The target was the C-terminal region of a TonB protein from Sphingobacterium lactis.

Target sequence: MRKIKYLIAVLFLLQLFSLSAQTNMTVGEFEYDDIKFIVTSHESFYLIRPAESTNILANPETIDDYPTERVRELIKIDGSTDWKSYVKELSDWNQVVGRGESIIAHFRCNGNGEILSLAFSTDKSTKFRNISIGMLYKMIMDKSNLKFTSPNDMHKKMNQINFSIIYDIE

Starting minibinder: MSPYLASLIDILKEKIKNTPNKDSPVGKLLQNALERVKKTDDEKEKERIAFEGLKKARSYKKK

Co-folded model of the target and the binder:
């Protein structure tokens, strides 16, 4: 004789587990503040970028027309982590915090600290919503004040300075 | 190599550099992830290994 109560309890527990593992991110296009974004799925993360972005396979860093990908270690970037405080201002912060998820911001800048491209990588189990990442993008683009320092101001001779910052959310 | 994979590798390297004891569990985990990335030929697998290594490493700060 089967006990339907045990089956219902098991199905309910499986449903609770499924809901807790759910992501609030949807693959595909979305819009925030008249900016169109694309979410794509990679093996272990979602990538979120503006649809008109040029941050895919950006040109290598150069100085005086020589590739300088290793020169970045000589460049200090002030303000590169300021965006982490904006994450805490997002409306879904209380759903995100305490889960041990991360978000990575991918910057491509010119030598004057202007952001040419900005994209994000999240866990596939992220509780960030598409709209919240759109808001984060806008806050960073509106508020960032990046400052580069290097020997002999070499950063001013560079057409691209690429870097990424991970925020490991507790 | 995609810029996103390059970014993950750079973050791995930076976390290794900033780990005071390279022989700690987290230090060994990070170095192992970077070495497996180097030995793997497939870019999607490199991305998986790098990202999962970073994910595992962040739990060690809670001990």

Every structure and outcome here was computed, so the comparisons describe predicted interfaces that no experiment has checked.

The first candidate, Tyr4→Phe/Arg48→Glu, came out behind the starting design in the prediction. In the binder's first helix, position 4 kept the target's His106 but traded Leu47 for Leu57. In the third helix, Glu48 made new hydrogen bonds to the target's Glu43 backbone and Ser44, but brought its negative charge close to that of Glu43. The binder shifted, and its Ser7 lost a hydrogen bond to the target's His106. Charge repulsion may have contributed, though the edits were not separated.

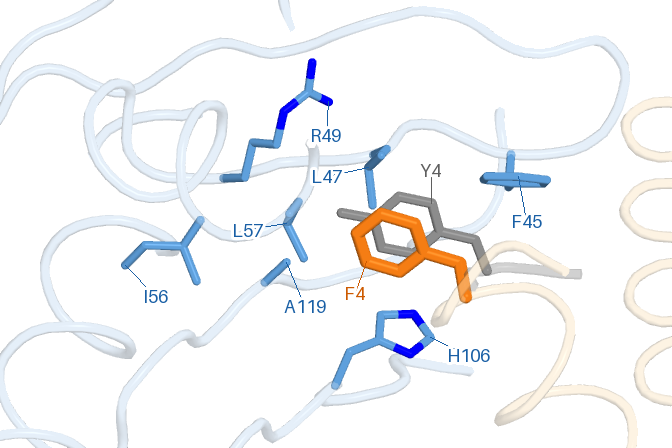
Tyr4→Phe, with the old side chain gray, the new one orange and target residues, including Leu47, Leu57 and His106, blue. The close-ups each come from a single predicted structure, whose polar contacts are dashed; the text follows the consensus of the predictions, so the two can differ.

Tyr4→Phe/Arg48→Gln also finished behind the start. Neutral Gln48 lay against the target's Glu43 as arginine had, and Phe4 kept the target's Leu47 and His106 while adding Ala119. The binder's Ser7 again lost its bond to His106. Both candidates had removed the tyrosine hydroxyl and a positive charge beside an acidic residue, so either loss could have mattered.

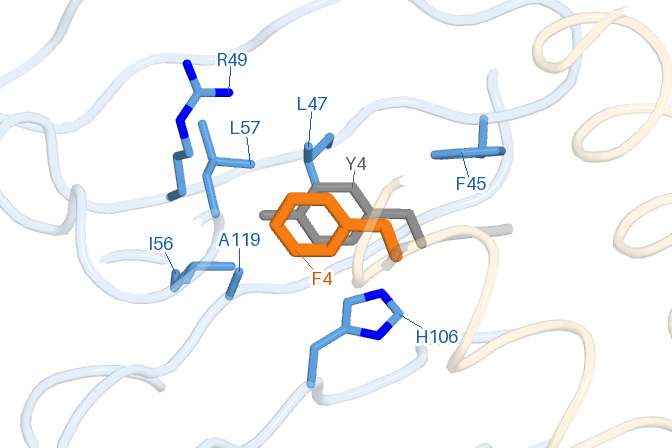
Tyr4→Phe near the target's Leu47, His106 and Ala119.

With Ile11→Val/Phe51→Leu, the prediction fell far behind, and the binder could not be placed reliably. Ile11 had rested on the target's Ile104 and Ile166, and Phe51 on its Ser44, Phe45 and Asp123. Shrinking both side chains probably left too little hydrophobic surface to seat the helices.

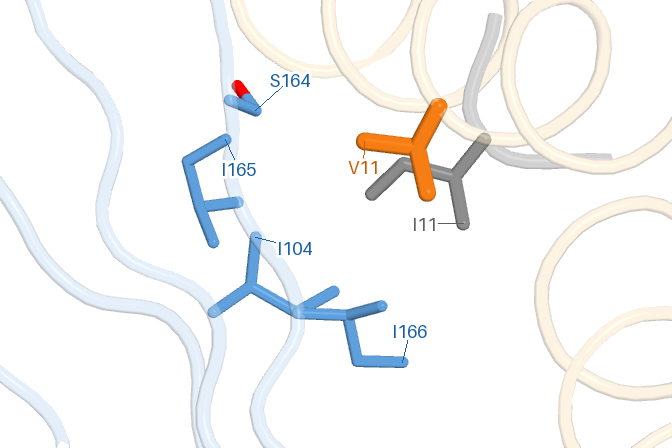
Ile11→Val beside the target's Ile104, Ser164 and Ile166.

Ile11→Leu/Lys44→Ala came out ahead and became the best design so far. Leu11 kept the target's Ile104 and Ile166 and also reached Ser164, while binder position 44 only grazed the target's Glu43 before and after. The binder's Lys55 gained a hydrogen bond to the backbone of target Gly100, and its Lys15 lost a salt bridge to target Asp168. Leucine branches farther from the backbone than isoleucine and may have fitted better, but both it and alanine favor helices, and neither edit was tested alone. Both were carried forward.

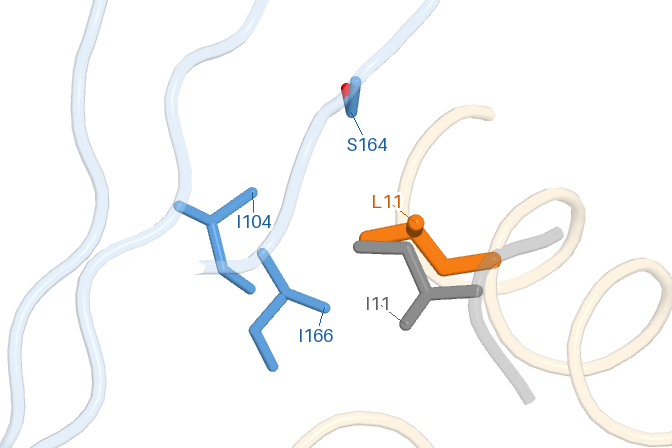
Ile11→Leu with the target's Ile104, Ser164 and Ile166.

Leu11→Val put the next candidate far behind this new best. Valine still touched the target's Ser164 and Ile166 but no longer reached Ile104, suggesting that the site needed a longer side chain. The salt bridge from binder Lys15 to target Asp168 returned without making up the difference.

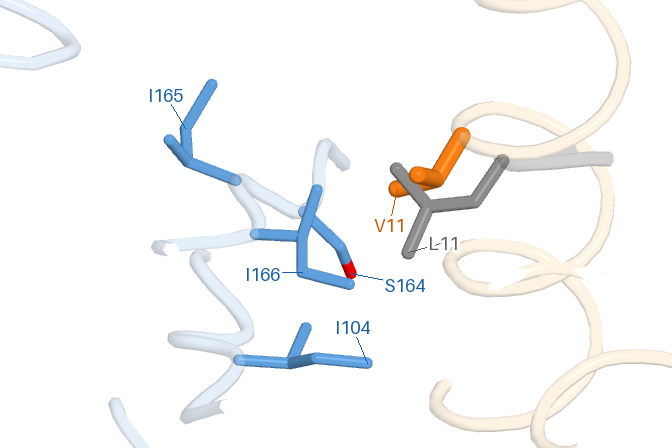
Leu11→Val facing the target's Ile104, Ser164 and Ile166.

Phe51→Arg trailed by a wide margin and gave no dependable model of the complex. In the best design so far, the ring lay against the target's Ser44, Phe45 and Ile104. A flexible, charged side chain was probably a poor substitute on this largely nonpolar patch.

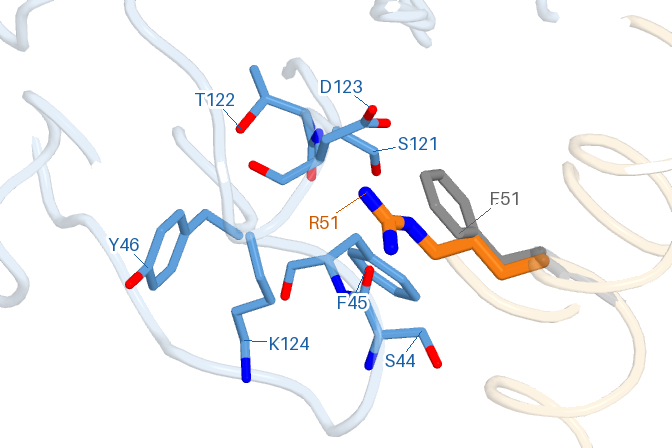
Phe51→Arg, laid onto the earlier design's pose, near the target's Ser44, Phe45 and Asp123.

The prediction placed Leu11→Trp far behind as well, with the binder's position uncertain. Tryptophan is hydrophobic, but its double ring was presumably too bulky for the space leucine had filled against the target's Ile104, Ser164 and Ile166.

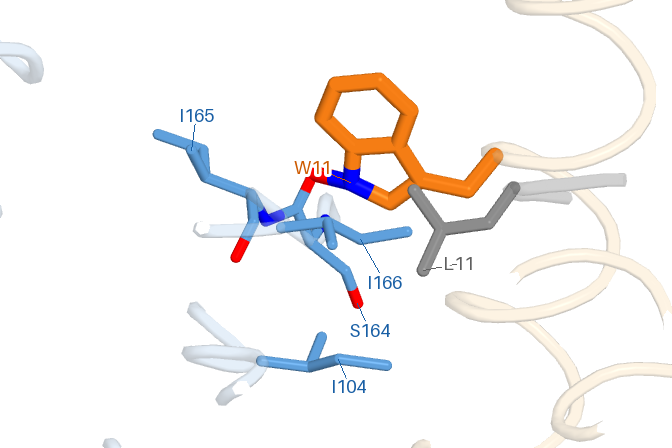
Leu11→Trp at the target's Ile104, Ser164 and Ile166.

Pro3→Glu/Ala44→Met came out far behind, again without a trustworthy binding mode. Pro3, near the start of the binder's first helix, had touched the target's Ile56, and Ala44 had only brushed its Glu43. These modest contacts did not explain so large a drop.

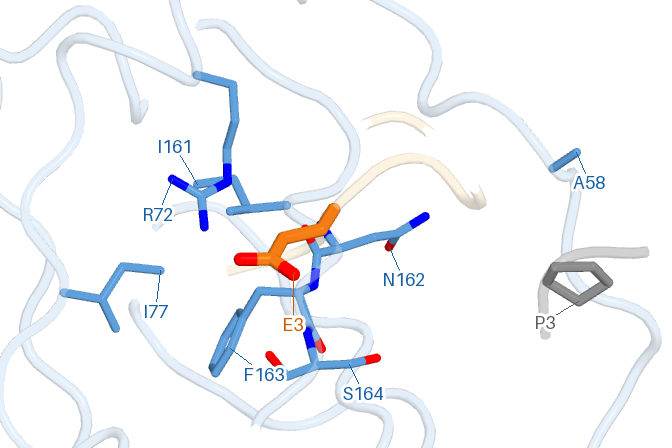
Pro3→Glu, overlaid on the earlier design's pose, with target residues including Ala58, Asn162 and Ser164.

Phe51→Arg/Leu54→Phe likewise landed far behind, and no convincing complex emerged. The binder's Leu54 had been at the fringe of the target's Ile166. A ring there did not compensate for the arginine at position 51, which had already produced this outcome alone.

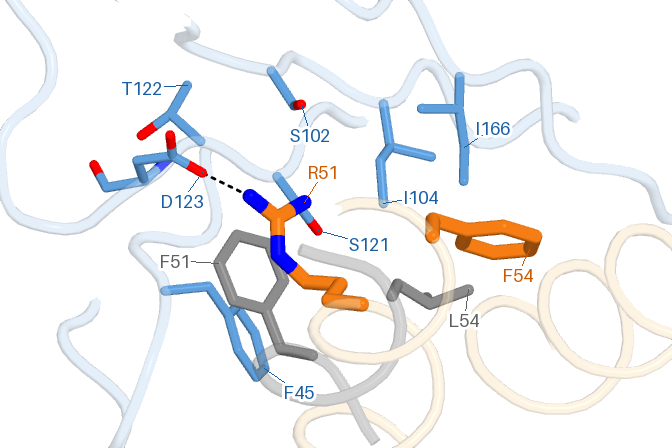
Phe51→Arg/Leu54→Phe near the target's Phe45, Ile104 and Ile166.

Leu11→Pro left the design far behind in the prediction. Like valine, proline touched the target's Ser164 and Ile166 but missed Ile104, and the binder's Leu8 also came away from target Phe45. Proline lacks the backbone hydrogen that a helix uses for bonding, so distortion may have compounded its short reach.

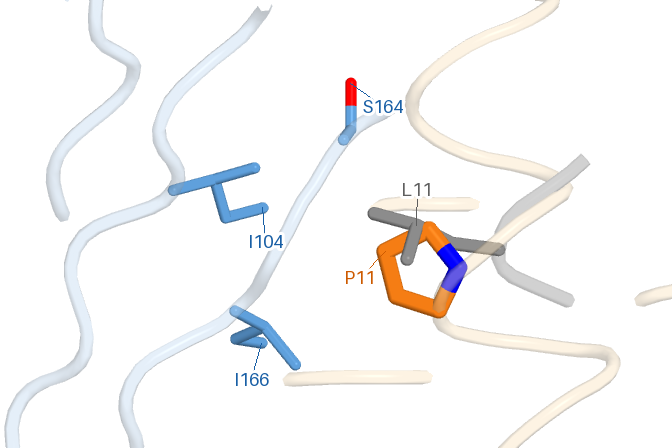
Leu11→Pro alongside the target's Ile104, Ser164 and Ile166.

Lys55→Gln ended far behind the best design so far. From the binder's third helix, lysine had hydrogen-bonded to the target's Gly100 backbone and Ser102 and formed a salt bridge with Asp123. Glutamine hydrogen-bonded to Ser102 and Asp123 but gave up the backbone bond and the charge pairing, which may have been the costly losses.

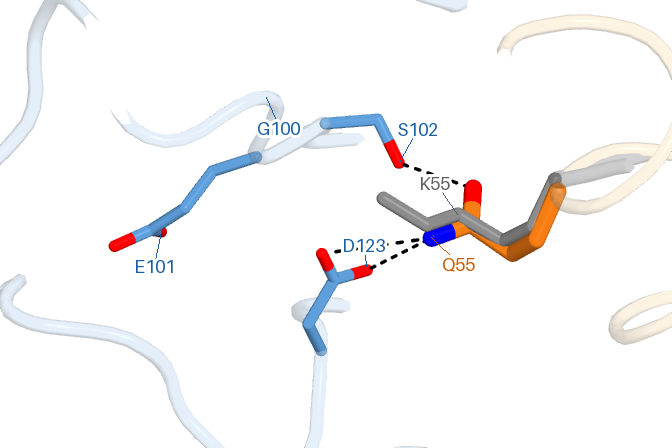
Lys55→Gln with the target's Gly100, Ser102 and Asp123.

For Phe51→Ser, the result was a large step backward, with no credible placement of the binder. Small, polar serine could hardly have covered the target's Phe45 and Ile104 as the ring had.

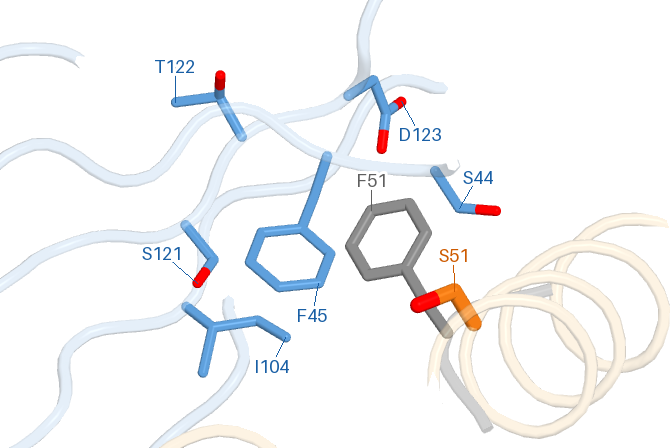
Phe51→Ser opposite the target's Ser44, Phe45 and Ile104.

Glu47→Lys came out far behind too. The new side chain, in the binder's third helix, still leaned on the target's Phe45, but the glutamate's hydrogen bond to target His42 was gone. An acid probably suited the neighboring histidine better than a positive charge did, although the missing bond alone need not have caused the whole drop.

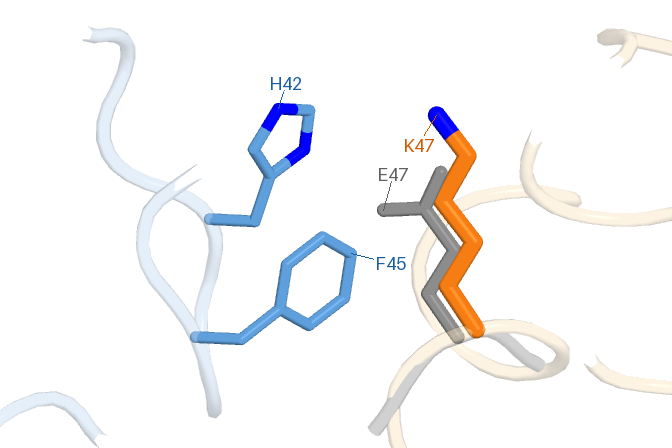
Glu47→Lys next to the target's His42 and Phe45.

Lys55→Arg finished behind, though less drastically than glutamine had. Arginine preserved the charge yet held no lasting contact with the target's Gly100, Ser102 or Asp123. Charge alone was evidently not enough to reproduce lysine's fit, and the contacts did not explain why arginine fared better than glutamine.

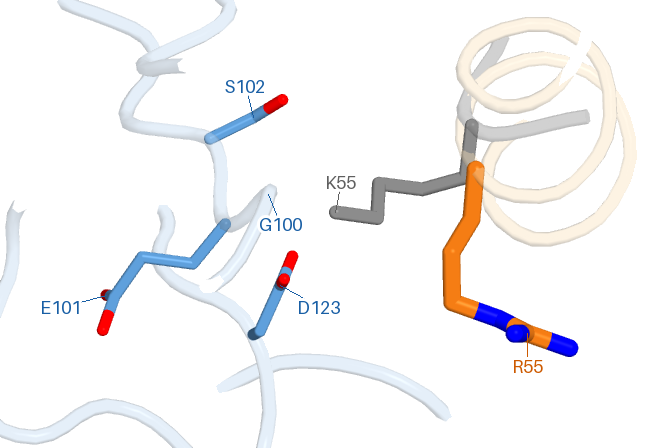
Lys55→Arg near the target's Gly100, Ser102 and Asp123.

The prediction put Met1→Val/Lys55→His far behind. At the binder's tip, Met1 had skimmed the target's Ala58, and valine made no persistent contact. Histidine, shorter than lysine and mostly uncharged, only grazed the target's Gly100, Ser102 and Asp123. Position 55 was the likelier cause, though neither edit was tried separately.

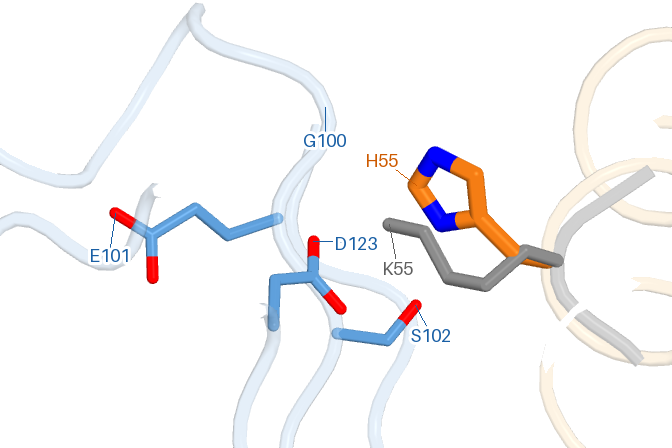
Lys55→His by the target's Gly100, Ser102 and Asp123.

Lys55→Tyr also fell well short of the best design so far, coming out far behind. The ring rested against the target's Asp123 without any of lysine's hydrogen bonds or its salt bridge. In this design, the polar site seemed to prefer a slender chain ending in a positive charge.

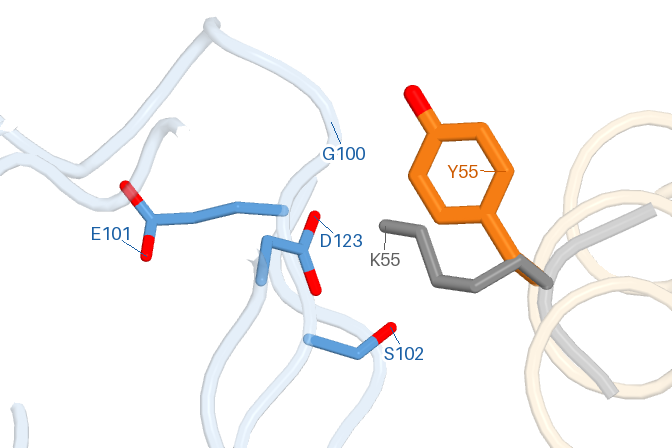
Lys55→Tyr with the target's Gly100, Ser102 and Asp123.

Phe51→Met came out far behind in the prediction. Methionine kept the target's Ser44 and Ile104 but lost Phe45, and the binder's neighboring Glu52 lost its hydrogen bond to Ser44. Since even a sizable hydrophobic replacement fell short, the flat aromatic shape probably mattered.

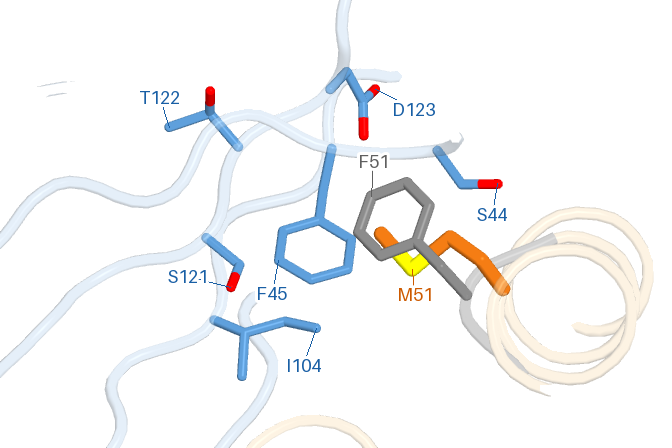
Phe51→Met among the target's Ser44, Phe45 and Ile104.

Leu8→Phe moved ahead in the prediction and became the best design so far. Leucine, in the binder's first helix, had touched only the target's Phe45, whereas the ring also reached Ile104, His106 and Ser121, apparently filling unused space over the target's strands. The binder's Lys15 now lay along target Ile166 and regained its salt bridge to Asp168. Binder Glu47 lost its bond to target His42, and binder Lys55 ceased to make steady contact, so the added packing seemed to outweigh these polar interactions.

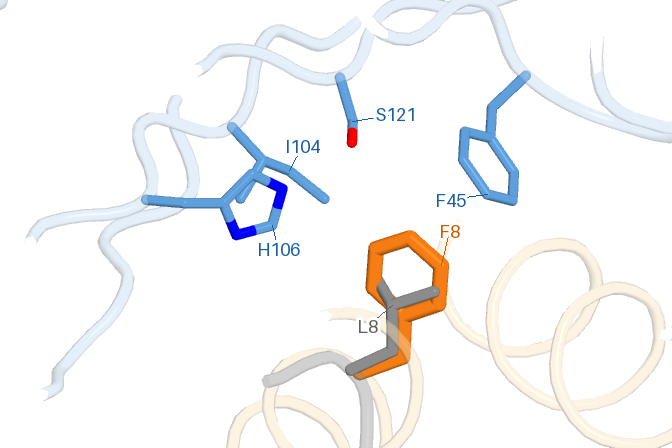
Leu8→Phe with the target's Phe45, Ile104, His106 and Ser121.

Made on the design carrying Phe8, Lys55→Gln came out about level and was not kept. Glutamine added a hydrogen bond to the target's Asp123, while binder Glu52 lost one to target Ser44. The same edit had been very costly earlier, but lysine now had no stable contacts to give up, which probably explained the difference.

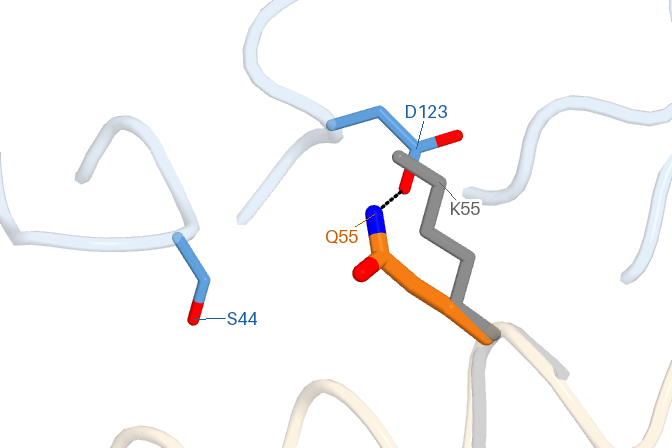
Lys55→Gln shown with the target's Ser44 and Asp123.

The best design overall carried Leu8→Phe/Ile11→Leu/Lys44→Ala. It came out far ahead of the start, with a confidently predicted interface.

Final sequence: MSPYLASFIDLLKEKIKNTPNKDSPVGKLLQNALERVKKTDDEAEKERIAFEGLKKARSYKKK

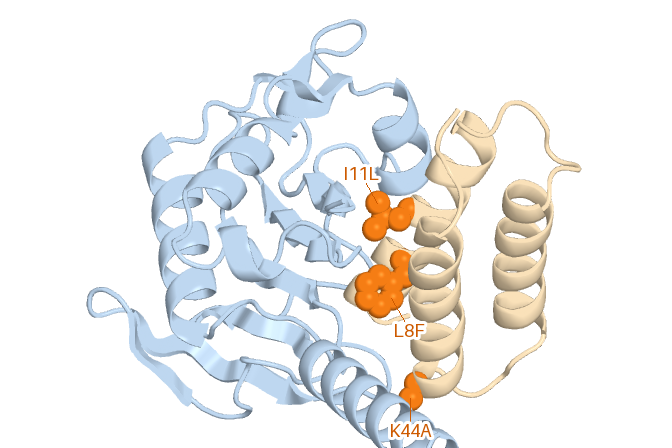
The whole final complex, with the target pale blue, the binder pale orange and the side chains that differ from the start as orange spheres.

For this target, the predictions favored a closely fitted hydrophobic center over its Phe45, Ile104 and Ile166. That meant phenylalanine at binder positions 8 and 51, both touching Phe45 and Ile104, and leucine at position 11, spanning Ile104 and Ile166. They disfavored short or very bulky side chains at position 11, proline in particular being ill-suited to a helix, and every replacement tried for the ring at position 51.

Around that center, the favored design kept binder Tyr4 and Ser7 at the target's His106 and binder Arg48 beside target Glu43. It also paired binder Lys15 and Arg58 with the target's Asp168 and Asp123, though the Lys15 bridge appeared in many poorer candidates and was no guarantee of improvement. The predictions argued against a positive charge at binder position 47 and, less clearly, an acid at position 48. Lysine was preferred at position 55 while it engaged the target's Gly100, Ser102 and Asp123, but with Phe8 in place, glutamine served about as well.